# Minibinder variants against RimP

The target was ribosome maturation factor RimP from Deferribacter.

Target sequence: MDVLSNSIKEKVKSYLEENVKNEFLDIYDIQFRREKSGWVLRIFIEGDNVGLSDCISVSKQVSKWLDEVDIIPYENYNLEVSTPGATREIRNLDEFKKYIGKYCKIKLVEHDKYGRKNYKGYIKNVEGDIITLFVEEENKEFEIDYYLVKKANLEIKF

Starting binder: MSEERLALLVVERDGRMRLEVYDLDTGLSAVAEPPADYLTEEEAEELAEEFEREARRFLRERRRR

The two are predicted to dock like this:
């Protein structure tokens, strides 16, 4: 099951990167899995000005291509195209570097050398495996070891 | 100004389409199910732009409560 689903995802990813991705629209993630409603191909797109009309355009282009290549062996599936929203997950160090200057929330697997497990602040720097985070409420910078990070998300600062 | 946290979603199956604007803070959504059989791609995109604008206005008004 996972092998076939991964194969389909990789073919879809290649198509999207070759035919859909551009300087204004990027492919954030692709999922293909069985859900209660049936099989779902879910494509997450992002960009500063990406809206519902872009989601429709991508959906129609992908649907037409999938009808032509017939790579999904299941009788029925749902196609979803969506944006990831403002609370986007930060999945690796490269993404932390990409989001230097942004506000985020970080949860650790265990308490760190400061005795903390949770952080909210601005990403100031990423060097090696160390993320420097400015916590505005405390007016203080903290050095966080990436390998202690359990989960991190961009966050809206109010 | 605070930034709205919205997810935009198009679901398509067998030529049927559902459009959603989902407010991640409140859990409210705005939904439209246009008749895909009768719309050109250009018409569908125009409908989506109009719907998105109205949905954002609707959800913003709900937040102020």
């Amino acid at each position: 099951m996972d092998v076939l689903s991964n194969s389909i995802k990789e073919k879809v990813k290649s198509y999207l990167e070759e035919n859909v991705k551009n300087e204004f629209l990027d492919i954030y993630d692709i999922q293909f899995r069985r859900e209660k409603s049936g099989w779902v191909l879910r494509i997450f797109i992002e960009g500063d000005n990406v809206g519902l009309s872009d989601c429709i355009s991508v959906s129609k282009q992908v649907s037409k291509w999938l009808d032509e290549v017939d790579i999904i062996p299941y009788e029925n599936y749902n196609l979803e195209v969506s944006t990831p929203g403002a609370t986007r997950e930060i999945r690796n160090l490269d993404e932390f570097k990409k989001y230097i200057g942004k506000y985020c929330k970080i949860k650790l697997v265990e308490h760190d050398k400061y005795g903390r497990k949770n952080y909210k602040g601005y990403i100031k720097n990423v060097e090696g495996d160390i993320i420097t985070l400015f916590v505005e409420e405390e007016n203080k910078e903290f050095e966080i070891d990436y390998y202690l990070v359990k989960k991190a998300n961009l966050e809206i600062k109010f | 100004m605070s930034e709205e946290r919205l997810a935009l979603l198009v679901v398509e199956r067998d030529g049927r389409m559902r459009l959603e604007v989902y407010d991640l803070d409140t859990g409210l959504s705005a939904v439209a199910e246009p008749p895909a059989d009768y719309l050109t791609e250009e018409e569908a995109e125009e409908l989506a732009e109009e719907f998105e604008r109205e949905a954002r206005r609707f959800l913003r008004e709900r937040r102020r409560r």

Every structure and binding outcome here was predicted by computation, and none was measured.

## The binder's first strand and helix

The first mutant changed the starting binder by L8Q, L19V and E52K. Computed binding went down sharply, and no reliable complex emerged. Binder L8 had lain against target G51, L52 and T83, binder L19 against target I56, and binder E52 had hydrogen-bonded to the backbone of target L52. Adding polarity and removing bulk around this greasy patch may have undone it, but the starting design remained the template.

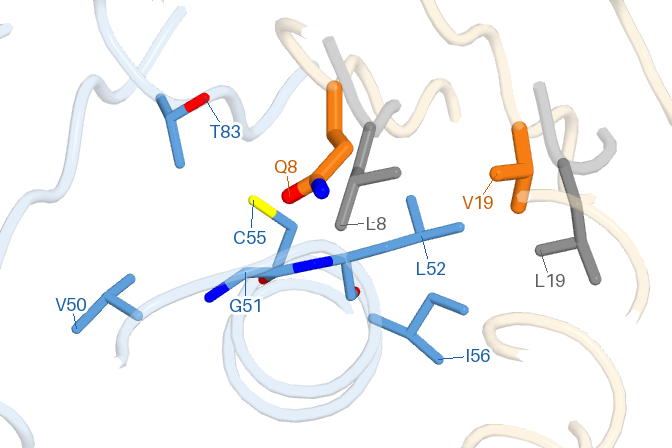
L8Q and L19V near target L52, I56 and T83, with old side chains gray, new ones orange and target residues blue. These views use one predicted model apiece and draw its polar contacts as dashes; a bond that most other predictions lack is treated as absent in the text.

With R5A and E41Y, computed binding stayed about level. Binder A5 only grazed the target. On the helix, Y41 reached target S59 and K60 and hydrogen-bonded to S59, but binder E12 lost its own bond to that serine. Gain and loss may have canceled, and neither change was kept.

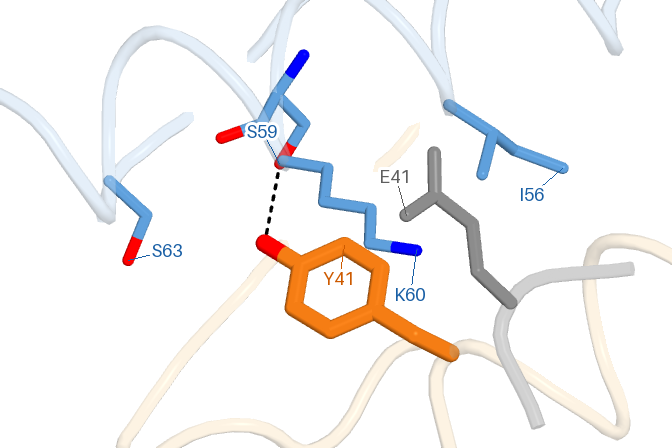
E41Y near target S59 and K60, with the old binder overlaid on the new pose.

L8F with E41R was computed to be favorable and became the template. Binder F8 retained the leucine's neighbors and backbone bonds to target T83, while offering a broader nonpolar face. Where E41 had only brushed target S57, R41 lay along S57 and K60 and hydrogen-bonded to Q61. Binder L19 also gained contact with target L52. Either change could have supplied the benefit.

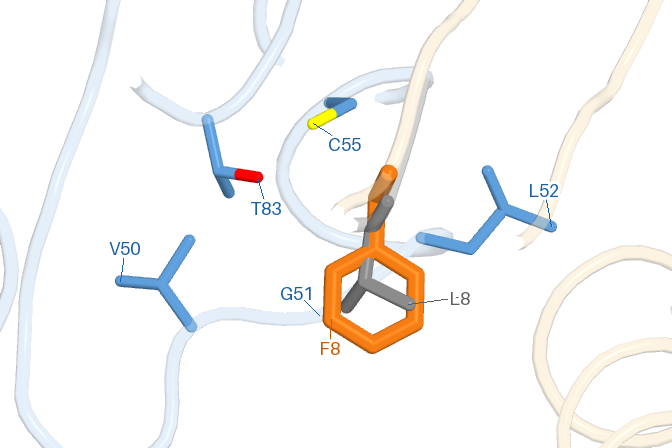
L8F beside target G51, L52 and T83, with the old binder overlaid on the new pose.

Next came E45I and L59F, and computed binding went up, so both were carried forward. Binder I45 still rested against target S57 but gave up the glutamate's hydrogen bond, while the backbone of binder L39 gained one to target K60. Binder position 59 had no lasting target contact either way. Isoleucine costs less to remove from water than glutamate, which may have helped.

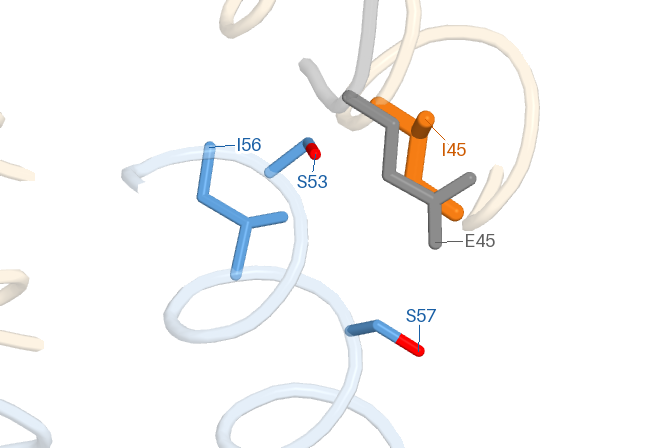
E45I beside target S53, I56 and S57.

## Along the paired strand

The pair V10I and E12R was computed to be strongly unfavorable and was dropped. Both binder positions kept their backbone pairing, with target V81 and L79 respectively. However, R12 lost the glutamate's hydrogen bond to target S59 and put a positive charge near target K60, suggesting repulsion. The larger I10 reached target L52, while binder L19 lost touch with target I56, a possible sign of crowding.

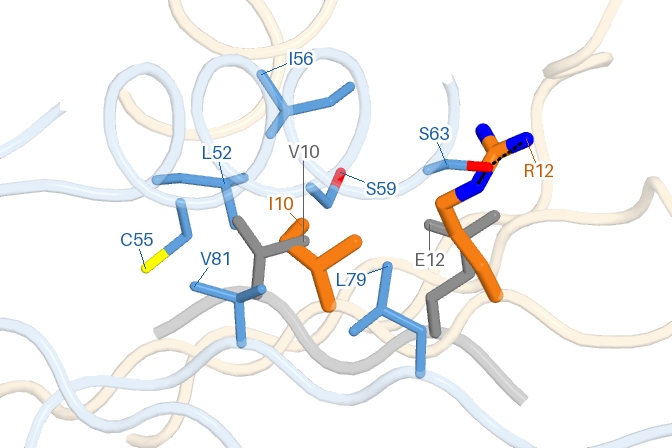
V10I and E12R among target C55, I56, S59, L79 and V81.

Computed binding went down with E3Q and F8H, and the template stayed. Binder Q3 merely skimmed target D48. Binder H8 kept the phenylalanine's contacts and even added a hydrogen bond to target T83. That bond perhaps failed to repay the cost of placing a polar ring against target L52.

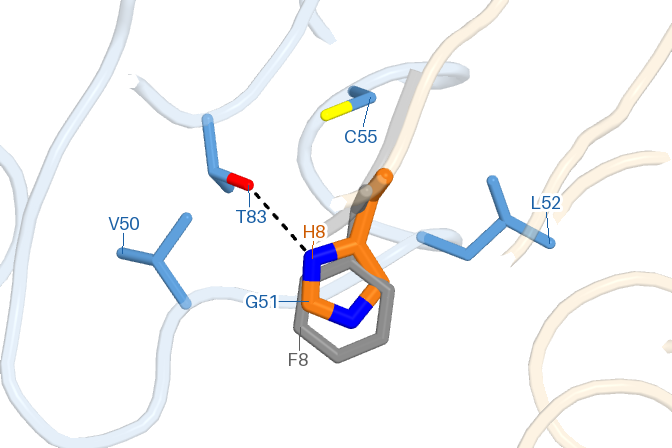
F8H beside target G51, L52 and T83.

For V10Y with E52A, computed binding fell steeply, and the mutant was set aside. Binder Y10 extended beyond the valine's site on target C55 and I56 to reach S59, and the binder shifted. Binder A52 lost the glutamate's hold on target L52. As with isoleucine at position 10, binder L19 parted from target I56, again suggesting little room for more than valine.

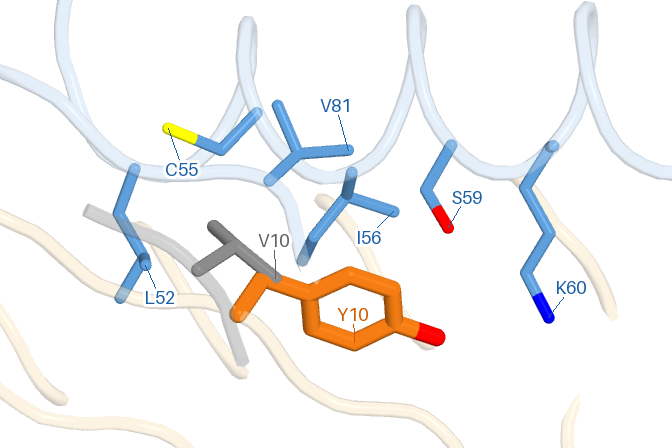
V10Y near target C55, I56 and S59.

## Around target L52 and T83

A mutant carrying F8M and E52I was computed to be highly unfavorable and was discarded. It yielded no trustworthy bound structure, so its contacts could not be read. Both replaced binder residues had touched target L52, and the changes removed an aromatic ring and a hydrogen-bonding side chain from that spot.

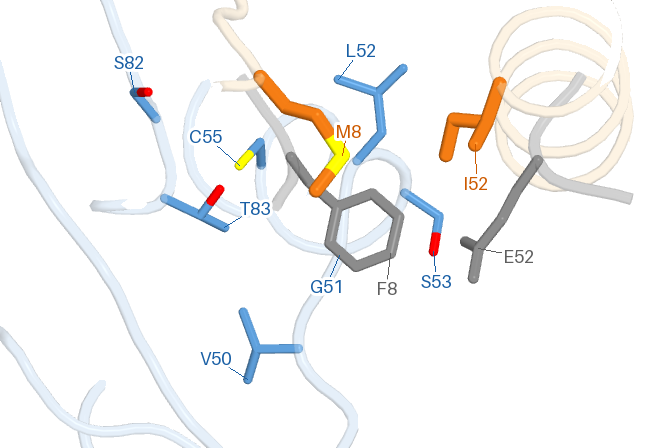
F8M and E52I around target G51, L52 and T83.

Combining F8L, L19V and A48V sent computed binding far down, with no dependable placement on the target, and none was kept. In the template, all three binder positions met target L52, and L19 and A48 also met I56. Shrinking two side chains while adding a branched one to the helix may have spoiled their shared fit.

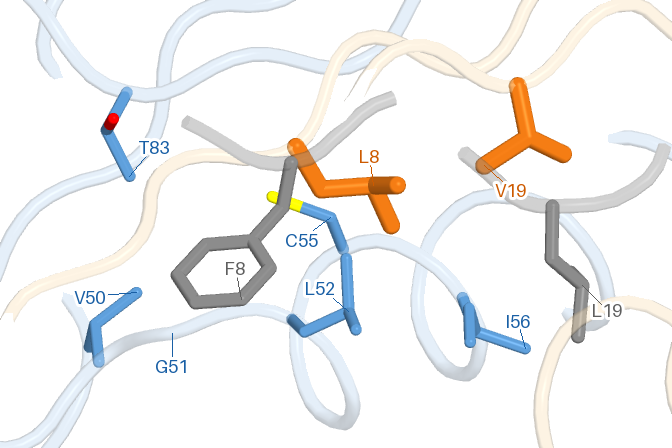
F8L and L19V around target L52, I56 and T83.

A7T, L19M and Y22F left computed binding essentially unchanged and were not adopted. Binder T7 formed hydrogen bonds to target T83 and A86, where alanine had made only glancing contact, and binder F22 grazed target K102. Binder M19 covered target L52 and I56 as leucine had, suggesting that a long nonpolar substitute was tolerated. The added bonds brought no net gain, perhaps because binder L39 lost its bond to target K60.

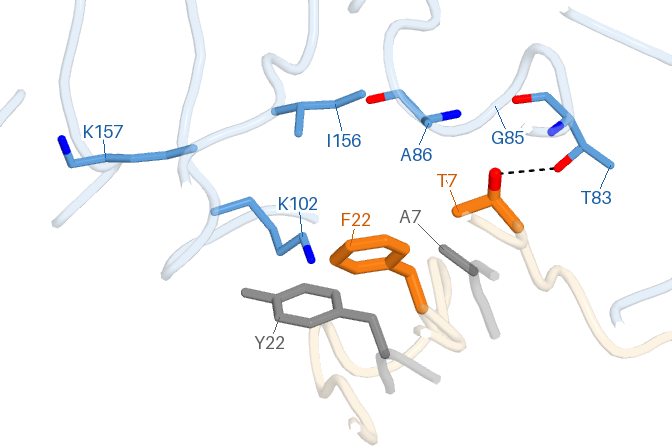
A7T and Y22F near target T83, G85, A86 and K102.

With F8E and L9E, computed binding dropped heavily, no credible complex formed, and the template stood. Binder L9 had rested on target S82, and F8 beside target L52. Negative charges probably suited this stretch poorly, being costly to bury and close to target E80.

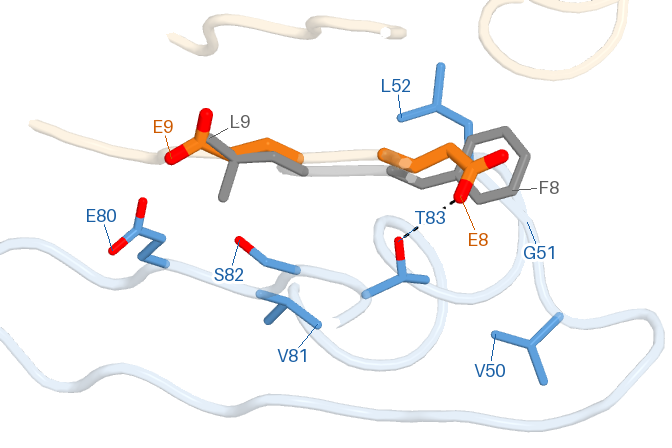
F8E and L9E near target L52, E80, S82 and T83.

## Facing the target's helix

The changes E12A, L39F and I45K were computed to be unfavorable and were left behind. Binder A12 still paired with target L79 but could not hydrogen-bond to S59. Binder F39 retained the backbone bond to target K60, while K45 lay against target S53 instead of S57. Binder R41 and E52 also lost hydrogen bonds, so the damage may have been spread across the interface.

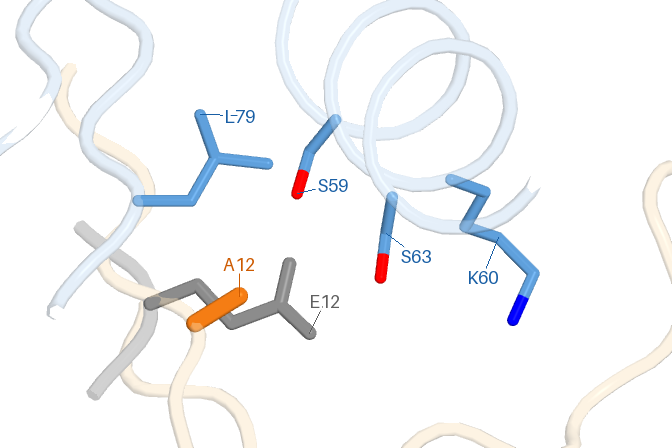
E12A near target S59, K60, S63 and L79.

S29V, P34I and A48G together raised computed binding and formed the new template. Binder positions 29 and 34, on the third strand, made no sustained target contact before or after. Binder A48 had sat against target L52, S53 and I56, whereas G48 scarcely reached L52 and I56, and binder F51 lost contact with target L52. The contacts did not explain the gain, although valine and isoleucine favor strands and might have steadied the fold.

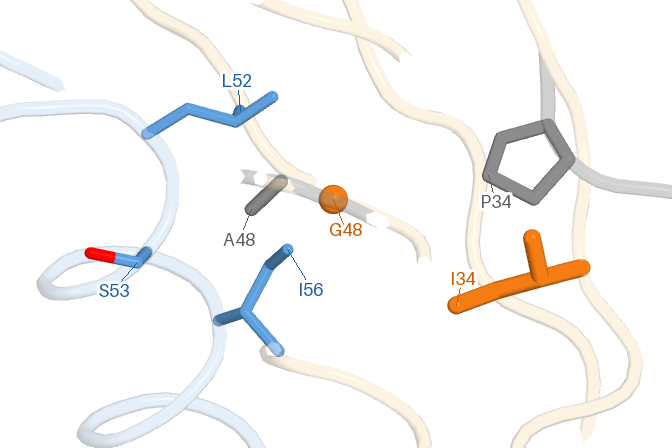
A48G and P34I, with target L52, S53 and I56.

When L19P, L39Y and E52F were combined, computed binding went far down and the mutant was dropped, lacking any reliable pose. Binder L19 had covered target L52 and I56, E52 had touched target L52, and L39 had bonded to target K60 through its backbone. Proline lacks a backbone NH and could have disrupted the second strand, though its effect was not isolated.

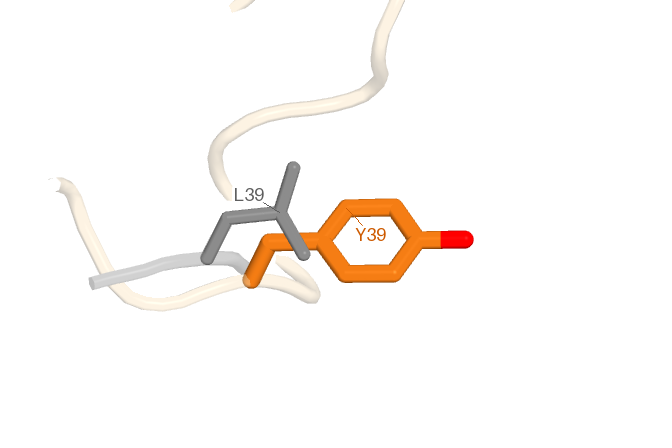
L39Y overlaid on the template's pose, with no target residue close enough to draw.

## The strands near target G51 and K60

F8W with M17L was computed to be very unfavorable and was not retained. Binder W8 kept the phenylalanine's contacts, but binder L19 lost target L52, as though the larger ring had pushed them apart. Binder L17 still touched target K60 but no longer reached I56 as methionine had. Either loss could have mattered.

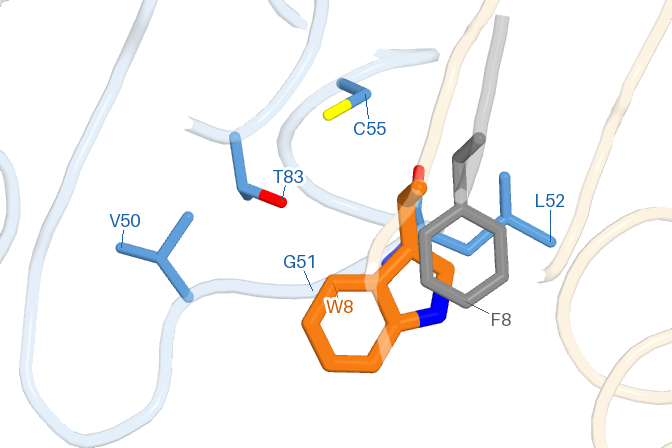
F8W beside target G51, L52 and T83.

Computed binding also declined steeply with A7L, F8L and R13H, which were discarded. Binder L7, like alanine, only skirted the target, L8 kept the phenylalanine's partners, and H13 lay against target N78 as arginine had. The contacts offered little explanation, though losing the aromatic surface at position 8 may have contributed.

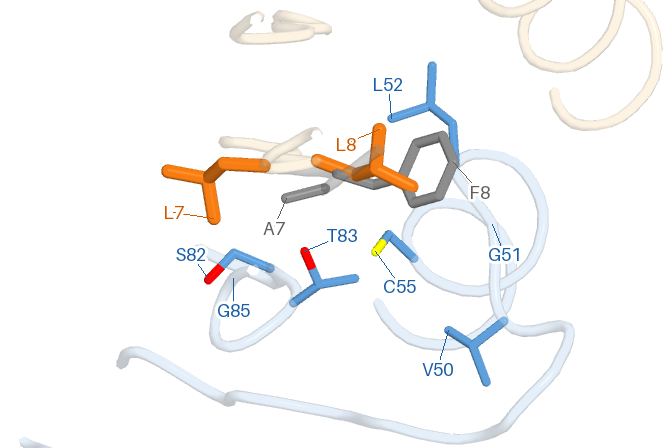
F8L and A7L near target L52, S82, T83 and G85.

## What RimP wants from a binder

The best design carried L8F, S29V, P34I, E41R, E45I, A48G and L59F. Its computed binding was far above that of the start, and its interface was predicted with confidence.

Final binder: MSEERLAFLVVERDGRMRLEVYDLDTGLVAVAEIPADYLTREEAIELGEEFEREARRFFRERRRR

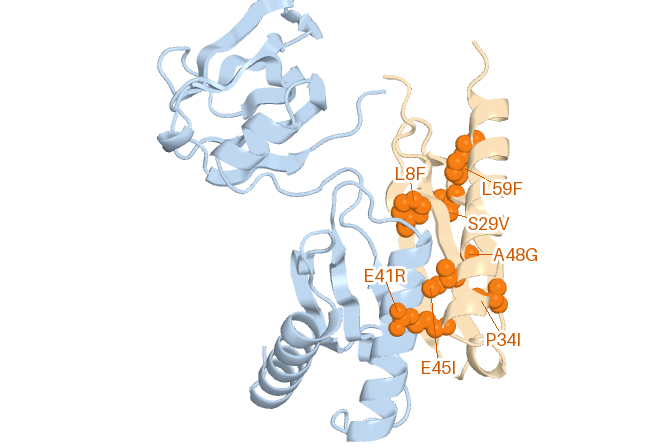
The final complex, with the target pale blue, the binder pale orange and side chains that differ from the start as orange spheres.

The predictions favored a binder strand whose positions 8, 10 and 12 paired with the backbone of target T83, V81 and L79. Their preferred side chains were phenylalanine at 8 against target L52, a compact valine at 10 against C55 and I56, and glutamate at 12 for hydrogen bonds to S59 and S63. Long nonpolar side chains at binder 17 and 19 covered target I56. On the binder's helix, the favored design placed R41 and I45 by target S57, glycine at 48, and glutamate at 52 against target L52.

Mutants fared poorly in the predictions when they had polar or oversized residues at binder 8, extra bulk at 10, arginine or alanine at 12, valine or proline at 19, or any tested replacement at 52. Since changes always came in groups, these preferences remained inferences, and extra hydrogen bonds did not reliably raise computed binding.